The target is a DUF4258 domain-containing protein from Bacillaceae, possibly just one domain of the full protein: MMVLYSLHAKQRMNLRVISETEIKNALEHGRVIKTQEDGCIVVHHNRVRVVFAINQQQVTIVTVMPDKAFEKQVKRLAKKEKLTMKQATKKLKDIA

The starting binder is a nanobody of 123 residues: QVQLQESGGGLVQAGGSLRVSCAASGRISSFKIVAWFRQAPGKEREFLAAMYEEGVTNYGDSVRGRFTISRDYAKNSVDLQLDGLRPEDTAVYYCAAKYSRNVFVPPDAFAYWGQGTQVTVSS

Co-folded model of the target and the binder:
């Protein structure tokens, strides 16, 4: 099964420091939470939500979003340690 | 071994409706994904619809708006309502299921299959 990424999805992945591995884990193990009006499906896994379209041959990643609770932690760390949002995100991810 | 069995196929005139049902010998709700496929002679199996956890559904483009997948806990079944039937809908309709949350829906992603029920739509 082929996984394709839209340009918008790639931009959001870079902006929010969301890896292809995190997206593939969401597709494999995540909880499907809704179907959007346009037929796209939303899954939630750990700190990410993935919006995708699917058929028999492929999945197209339309966009990605961070979990709001995780984003709150990133904001608090960024302020506390005087980091950019990206730097704080990377630090919280690496604490694993 | 959980087994799947389709029922409700038959002969219907174009424009008509049928309801096909997928029952399981165990609890069908234990599957994470239950899907309907069809196969016409000489063609590959075509994805029609999937039922995910929490009542979330997805449909293939060729049937969106005409077919409706639903879950019936009392009958222990996942049903597909076929409306607006056309002769090109003539096929064997298959139920498939898996315990994995993996969202991919090619036929080889599914471990459990029924034997199929024939739907024939006449002009």
């Amino acid at each position: 099964m082929m996984v394709l990424y839209s340009l918008h999805a790639k931009q959001r992945m870079n902006l929010r420091v969301i890896s292809e591995t995190e997206i593939k884990n969401a597709l494999e193990h995540g909880r499907v939470i809704k179907t959007q009006e346009d037929g796209c499906i939303v899954v939630h896994h750990n700190r990410v939500r993935v919006v995708f379209a699917i058929n028999q041959q492929q999945v197209t990643i339309v966009t990605v979003m961070p979990d709001k609770a995780f984003e709150k932690q990133v904001k608090r760390l960024a302020k506390k340690e005087k980091l950019t949002m990206k730097q704080a995100t990377k630090k919280l991810k690496d604490i694993a | 071994q959980v087994q799947l069995q389709e029922s409700g196929g038959g002969l219907v005139q174009a424009g008509g409706s049928l309801r096909v049902s997928c029952a399981a010998s165990g609890r069908i709700s234990s599957f994470k994904i239950v899907a309907w496929f069809r196969q016409a002679p000489g063609k590959e199996r075509e994805f029609l619809a999937a039922m995910y956890e929490e009542g979330v559904t997805n449909y293939g483009d060729s049937v969106r708006g005409r077919f409706t997948i639903s879950r019936d806990y009392a009958k222990n079944s996942v049903d597909l309502q076929l409306d607006g039937l056309r002769p090109e809908d003539t096929a064997v309709y298959y139920c498939a299921a898996k315990y994995s949350r993996n969202v991919f829906v090619p036929p080889d992603a599914f471990a459990y299959w029924g034997q199929g029920t024939q739907v024939t739509v006449s002009s």

The site on the target spans a helix (Leu27 to His29), several strands (including Arg31 to Thr35, Ile41, Phe52, Ile54 and Val59) and loop residues such as Met1 and Gln56. The nanobody's CDR3 loop meets the helix and neighboring hydrophobic side chains, CDR2 lies against the strands, and framework residues Arg45 and Phe47 make backbone hydrogen bonds to the target's Gln56. Residues are numbered sequentially along each chain, not by an antibody scheme.

All structures and binding outcomes here are computed, not measured. Each candidate is built on the best design so far and compared with it.

What does Arg101Gly do in CDR3?

Prediction: The candidate binds far more weakly. The binder's Arg101 rests against the target's His29, and with glycine no reliable complex emerges. Although the arginine sits near a like charge, the target's Arg31, its packing may outweigh that repulsion. Glycine could also loosen the loop.

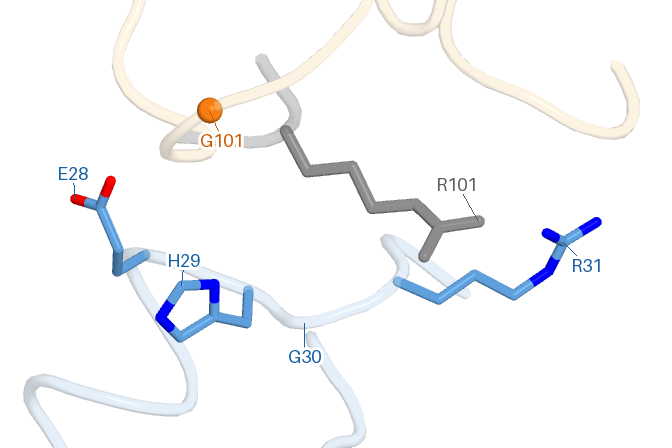
Arg101Gly near the target's His29 and Arg31, with the old side chain gray, the new one orange and target residues blue. Only one of the repeated predictions is pictured each time, with dashes for its possible hydrogen bonds; the discussion ignores those that don't recur across predictions.

How do Val56Leu, Asn102Ile and Phe104Trp fare together?

Prediction: The calculation strongly disfavors them. In the starting binder, Val56 lies on the target's Val32, Ile33 and Lys34, Asn102 pairs its backbone with Glu28, and Phe104 covers Met1, Val3, Leu27 and Val59. The replacements may crowd these spots, but the candidate has no dependable placement, and no one substitution can be blamed.

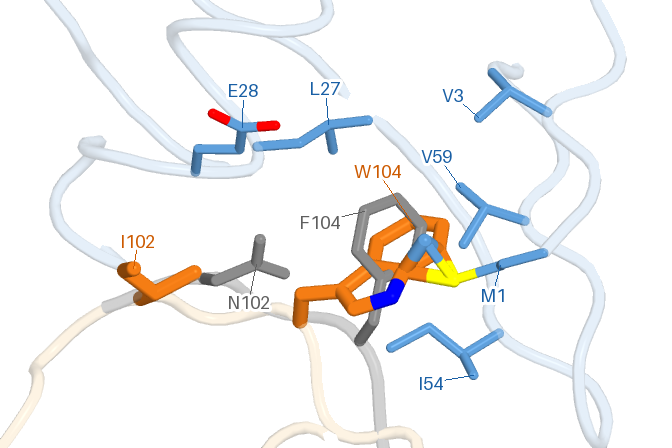
Phe104Trp and Asn102Ile beside the target's Met1, Leu27, Glu28 and Val59.

What about Asn102Tyr alone?

Prediction: It underperforms in silico. The tyrosine keeps the backbone hydrogen bond and packing with the target's Glu28, and also reaches Leu27. However, the binder's Val103 loses the target's Ile54, and its Phe104 loses Val3. The larger ring seems to gain its contact by unsettling its hydrophobic neighbors.

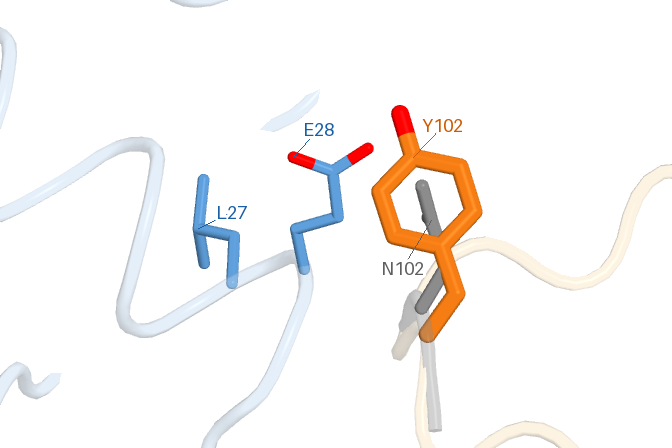
Asn102Tyr with the target's Leu27 and Glu28.

Does Pro107His, further along CDR3, make a difference?

Prediction: Binding is weaker. The binder's proline only grazes the target's Gln56, and histidine makes no lasting contact, so the contacts explain little. Proline restricts the backbone, and it may be holding the loop in a useful shape.

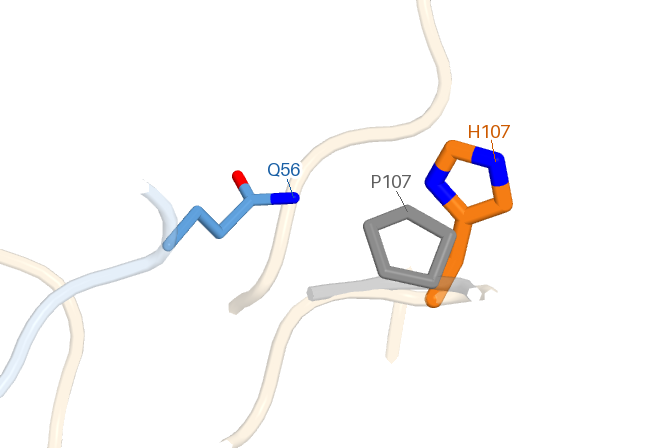
Pro107His near the target's Gln56.

What happens with Ser100Thr?

Prediction: This candidate binds more tightly and becomes the best design so far. Serine only brushes the target's Glu28, and threonine has no consistent contact at all. Elsewhere, the binder's Arg101 gains packing on the target's Gly30 and its Val105 on Asn55, while its Phe104 loses Val3. The effect looks indirect, with the branched threonine perhaps adjusting how CDR3 sits.

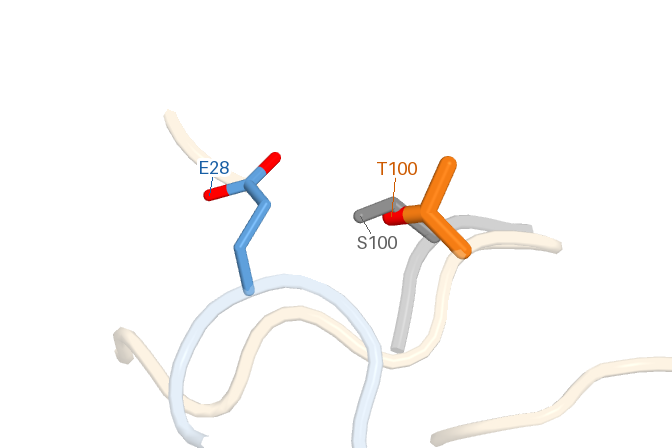
Ser100Thr near the target's Glu28.

With Thr100 in place, how does Phe104His do?

Prediction: It is heavily disfavored by the calculation. Histidine still touches the target's Met1 and Val59 but not Leu27. The binder's Phe47 also loses its hold on Gln56 and its Arg101 leaves Gly30, though its Asn102 gains a hydrogen bond to Glu28. A smaller, more polar ring probably suits this greasy patch poorly.

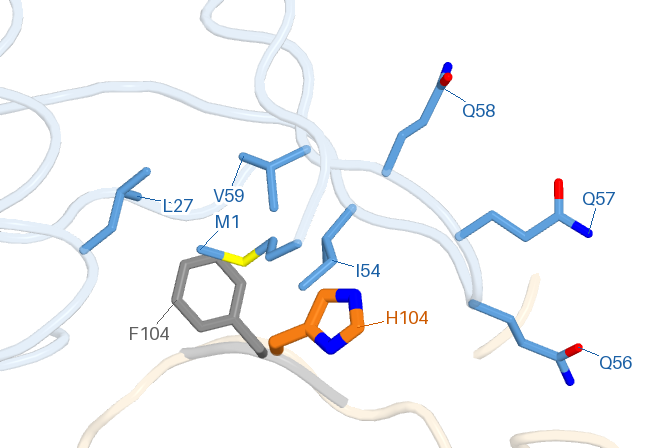
Phe104His among target residues including Met1, Leu27 and Val59.

And Pro107Phe?

Prediction: The candidate falls far behind in silico. Phenylalanine gives up proline's faint touch on the target's Gln56 and finds no stable partner. The binder's Val105 loses Asn55, while its Asn102 adds a hydrogen bond to Glu28. Since both a polar and a nonpolar ring do worse here, proline's backbone constraint or compactness is probably what matters.

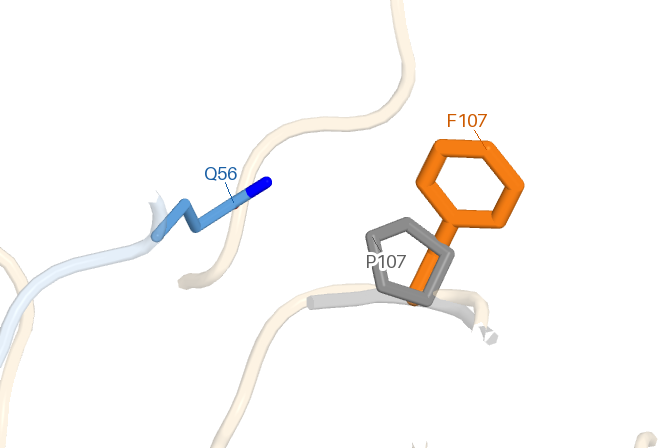
Pro107Phe near the target's Gln56.

What is the effect of Arg101Leu?

Prediction: Much weaker binding is expected. Arginine packs against the target's His29 and Gly30, whereas the leucine candidate cannot be placed with confidence. Two substitutions have now removed the like charge beside the target's Arg31 without benefit, suggesting that arginine's reach or polar tip is worth more.

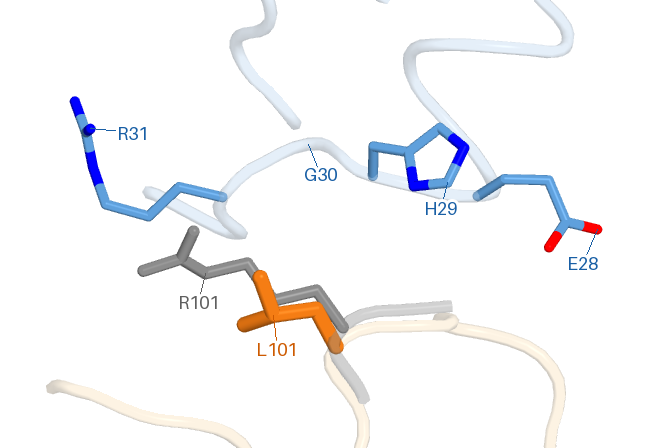
Arg101Leu beside the target's His29, Gly30 and Arg31.

Where does combining Tyr52Arg, Val103Ala and Phe104Leu lead?

Prediction: To a large drop in computed binding, with no trustworthy complex. The binder's Tyr52, in CDR2, covers the target's Val32 and Ile41. Its Val103 pairs backbones with Leu27 and packs against that residue and the target's Phe52 and Ile54, next to the patch under the binder's Phe104. Shrinking both CDR3 side chains could leave this surface underfilled, but the three effects cannot be separated.

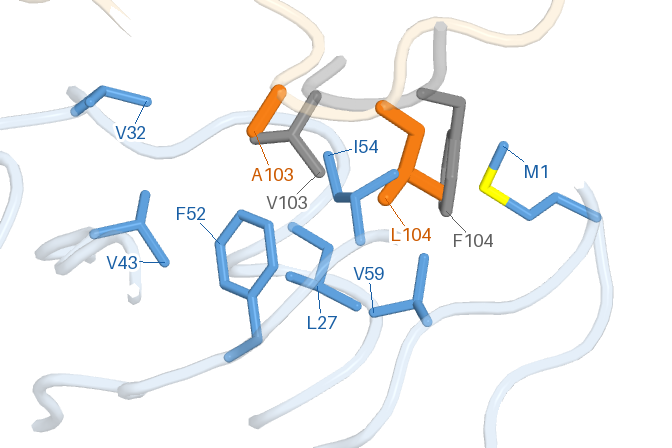
Phe104Leu and Val103Ala with target residues including Met1, Leu27, Phe52 and Ile54.

How about Asn58Gly, Asn102Glu and Pro107Ala?

Prediction: This trio underperforms badly in silico, and its position on the target is uncertain. It removes the binder side chain that rests on the target's Ile41, puts an acid where Asn102 meets the acidic Glu28, and gives up the proline. Lost packing, repulsion and a looser loop are all plausible contributors.

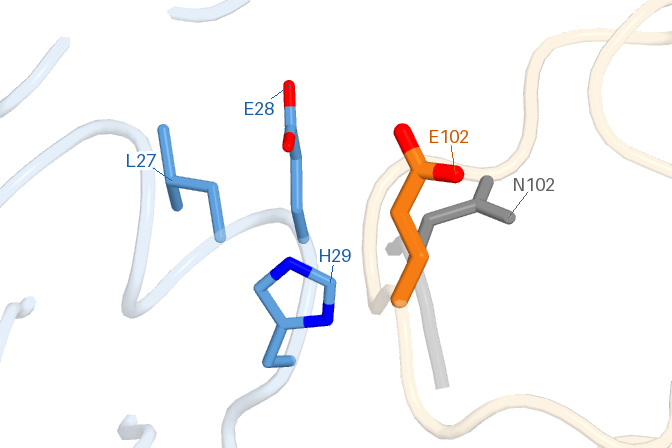
Asn102Glu near the target's Leu27, Glu28 and His29.

What does Tyr52Ile do on its own?

Prediction: Binding is far weaker, and no convincing complex forms. The binder's tyrosine lies across the target's Val32 and Ile41, which might seem natural partners for isoleucine. A short, branched side chain may simply lack the reach to cover them.

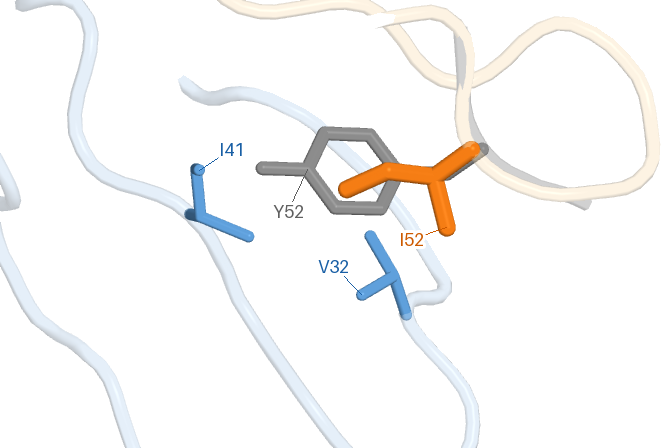
Tyr52Ile by the target's Val32 and Ile41, with the variant overlaid on the earlier design's pose.

Does Thr57Asn in CDR2 matter?

Prediction: Binding is about the same, so threonine stays. Both residues make a backbone hydrogen bond to the target's Thr35, and the binder's Pro106 picks up Gln56 with no clear benefit. A bond made through the main chain probably depends little on which small polar side chain is attached.

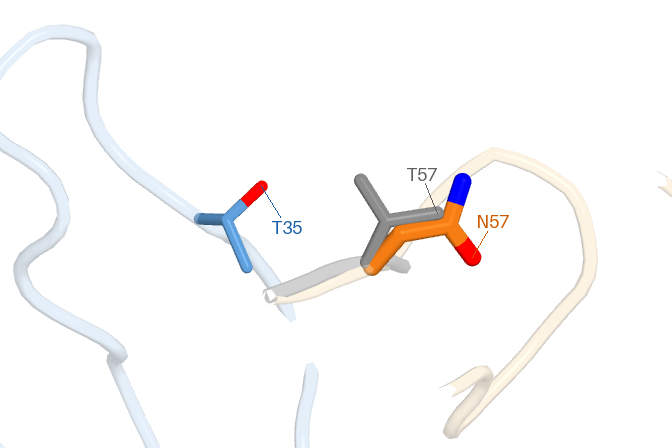
Thr57Asn with the target's Thr35.

What comes of Arg101Gly, Asn102Arg and Val105Phe?

Prediction: The calculation is strongly against this candidate and cannot settle its placement. The substitutions alter the binder residues that meet the target's His29 and Gly30, its Glu28, and its Ile54 and Asn55, respectively. Arg101Gly is already very costly alone, so little can be learned about the other two.

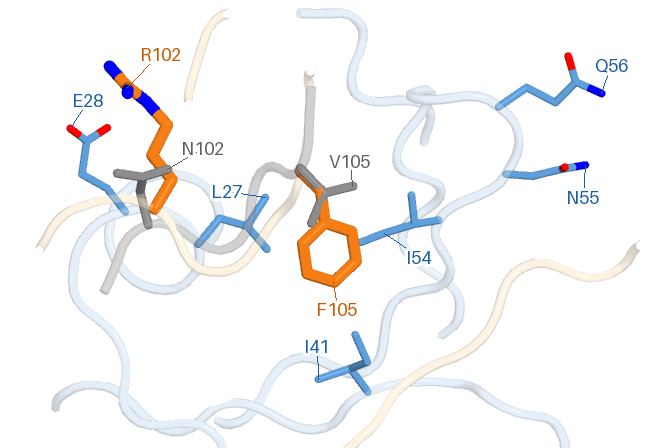
Val105Phe and Asn102Arg with target residues including Glu28, Ile54 and Asn55.

How does Phe104Val compare?

Prediction: It binds much more weakly, with no reliable binding mode. The binder's phenylalanine spans the target's Met1, Leu27 and Val59, and valine is probably too small to do so. Together with the histidine result, this suggests that the position needs both size and nonpolar character.

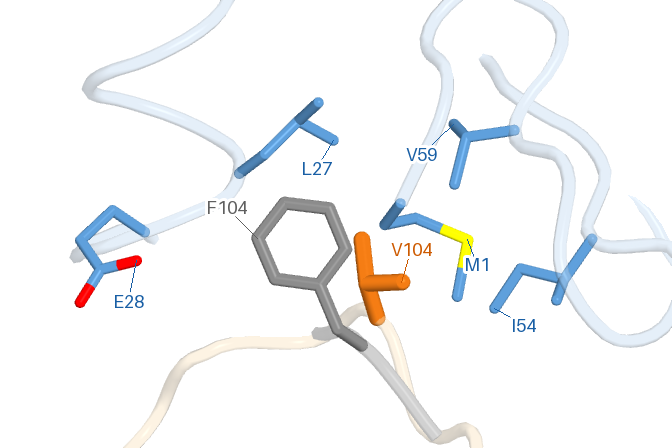
Phe104Val with the target's Met1, Leu27 and Val59.

What if Arg101Gly and Asn102Arg come with Pro106Leu?

Prediction: The candidate is strongly disfavored by the calculation. In the binder, Arg102 forms a salt bridge with the target's Glu28, and Leu106 extends from Met1 to Ile54 and Gln57. The binder's Lys32, Glu53 and Asn58 gain contacts too. But Gly101 only skims the target, position 102 loses its backbone pairing, and both framework hydrogen bonds to Gln56 disappear. The nanobody appears to shift, and the new contacts do not seem to repay those lost.

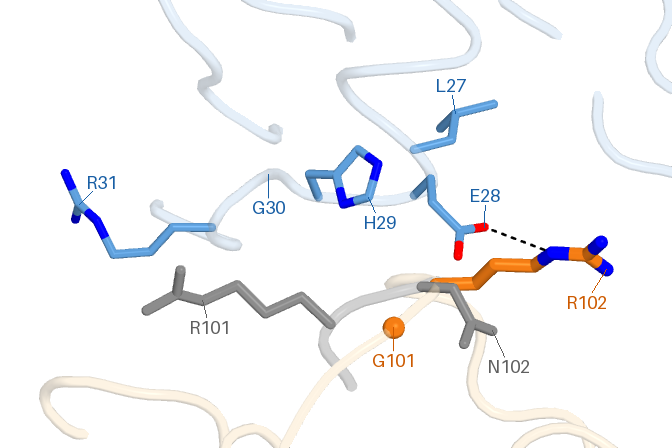
Arg101Gly and Asn102Arg along the target's Leu27 to Arg31.

What does Pro106Asp bring?

Prediction: It outperforms the best design so far in silico and takes its place. Aspartate keeps proline's contact with the target's Met1 and adds Gln56, although the binder's Phe104 lets go of Leu27. A small polar side chain may suit this spot beside a glutamine, but no new hydrogen bond or salt bridge appears to explain the gain.

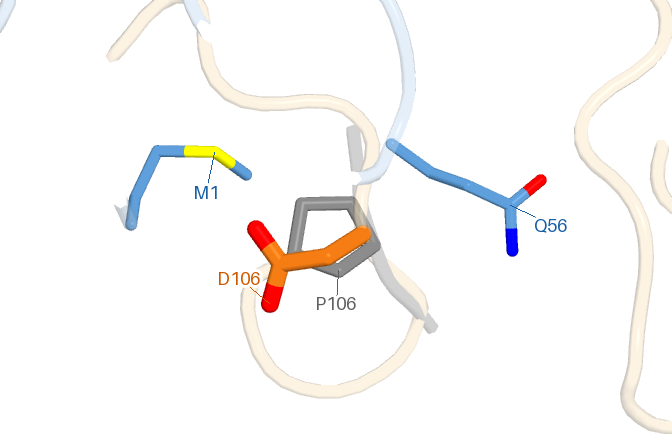
Pro106Asp with the target's Met1 and Gln56.

Building on that, how do Tyr52Arg, Asp106Asn and Asp108Ser perform?

Prediction: Binding is tighter again, and all three are carried forward. The binder's Arg52 covers the target's Val32 and Ile41 as tyrosine did, plausibly with a reach that isoleucine lacks. Asn106 keeps Met1 but drops Gln56, and position 108 has no persistent contact before or after. These contacts do not explain the improvement, and no single substitution can take the credit. The result does show that Arg52, earlier part of a losing trio, can be accommodated.

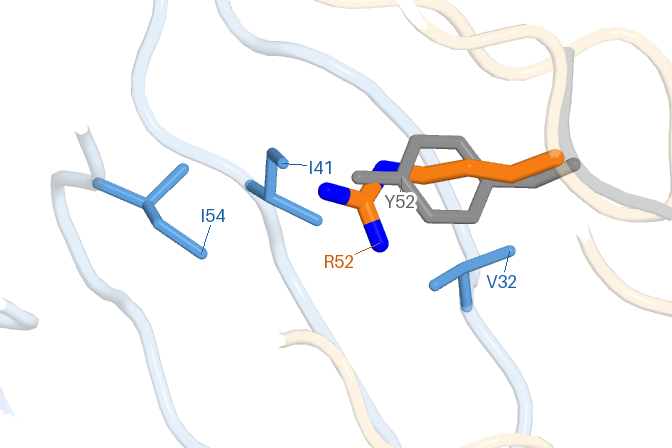
Tyr52Arg with the target's Val32, Ile41 and Ile54.

What follows from Val56Glu, Asn58Ile and Arg101Leu?

Prediction: The candidate underperforms by a wide margin and has no well-defined complex. The binder's Val56 now rests on the target's Val32 and Lys34, its Asn58 on Ile41, and its Arg101 on His29 and Arg31. Glutamate might pair with the lysine, and isoleucine with Ile41, but the already costly Arg101Leu could mask any such gain.

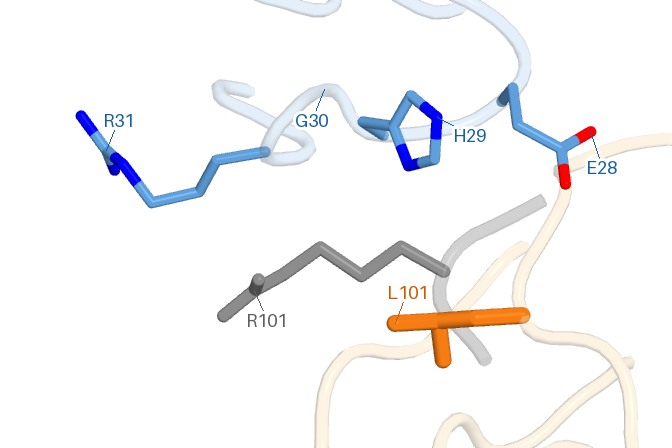
Arg101Leu near the target's His29 and Arg31.

And what of Val56Pro, Asn58Val and Thr100Ser?

Prediction: Far weaker binding results, without a credible placement. The CDR2 substitutions change the side chains on the target's Val32, Lys34 and Ile41, and proline could distort the backbone beside the binder's Thr57. Thr100Ser also undoes an earlier gain. How the loss divides among them is unknown.

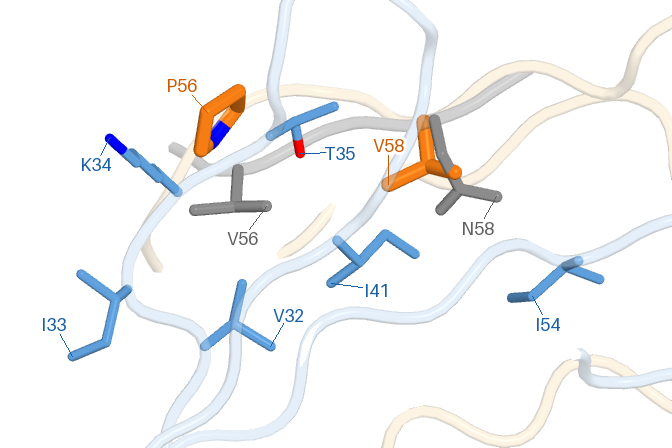
Val56Pro and Asn58Val with target residues including Val32, Lys34 and Ile41.

The best design overall carries Tyr52Arg, Ser100Thr, Pro106Asn (by way of aspartate) and Asp108Ser. It is predicted to bind far more tightly than the starting nanobody, through a confidently modelled interface.

Its sequence is: QVQLQESGGGLVQAGGSLRVSCAASGRISSFKIVAWFRQAPGKEREFLAAMREEGVTNYGDSVRGRFTISRDYAKNSVDLQLDGLRPEDTAVYYCAAKYTRNVFVNPSAFAYWGQGTQVTVSS

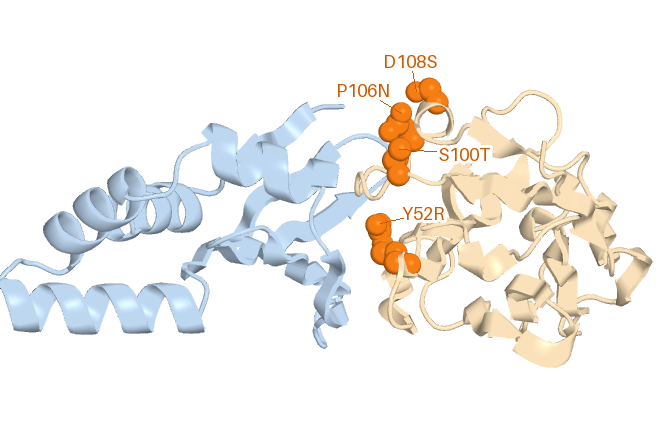
The whole final complex, with the target pale blue, the binder pale orange and side chains that differ from the start as orange spheres.

So what does this target want from a binder? The predictions favor a CDR3 that pairs its backbone with the target's Leu27 and Glu28 and covers the hydrophobic surface alongside. Binder position 104 does best with phenylalanine, a large nonpolar ring over Met1 and Val59. Val103 and Val105 supply compact packing around the target's Ile54, though neither is tested alone. Position 101 favors arginine against His29, despite the nearby positive charge, and position 102 prefers asparagine to bulky tyrosine. Thr100 and Pro107 probably help by shaping the loop, while position 106 accepts a small polar residue.

In CDR2, the predictions favor a long side chain at position 52, tyrosine or arginine, over the target's Val32 and Ile41. Position 57 keeps its backbone bond to Thr35 with either threonine or asparagine. The binder's Val56 and Asn58 remain, but are only ever changed in combinations. Every improved design also retains the framework hydrogen bonds from Arg45 and Phe47 to the target's Gln56.

The calculations argue against shortening the binder's side chain at 52 or 101, putting a smaller or more polar residue at 104, replacing Pro107 with an aromatic residue, or trading backbone hydrogen bonds for new side-chain contacts.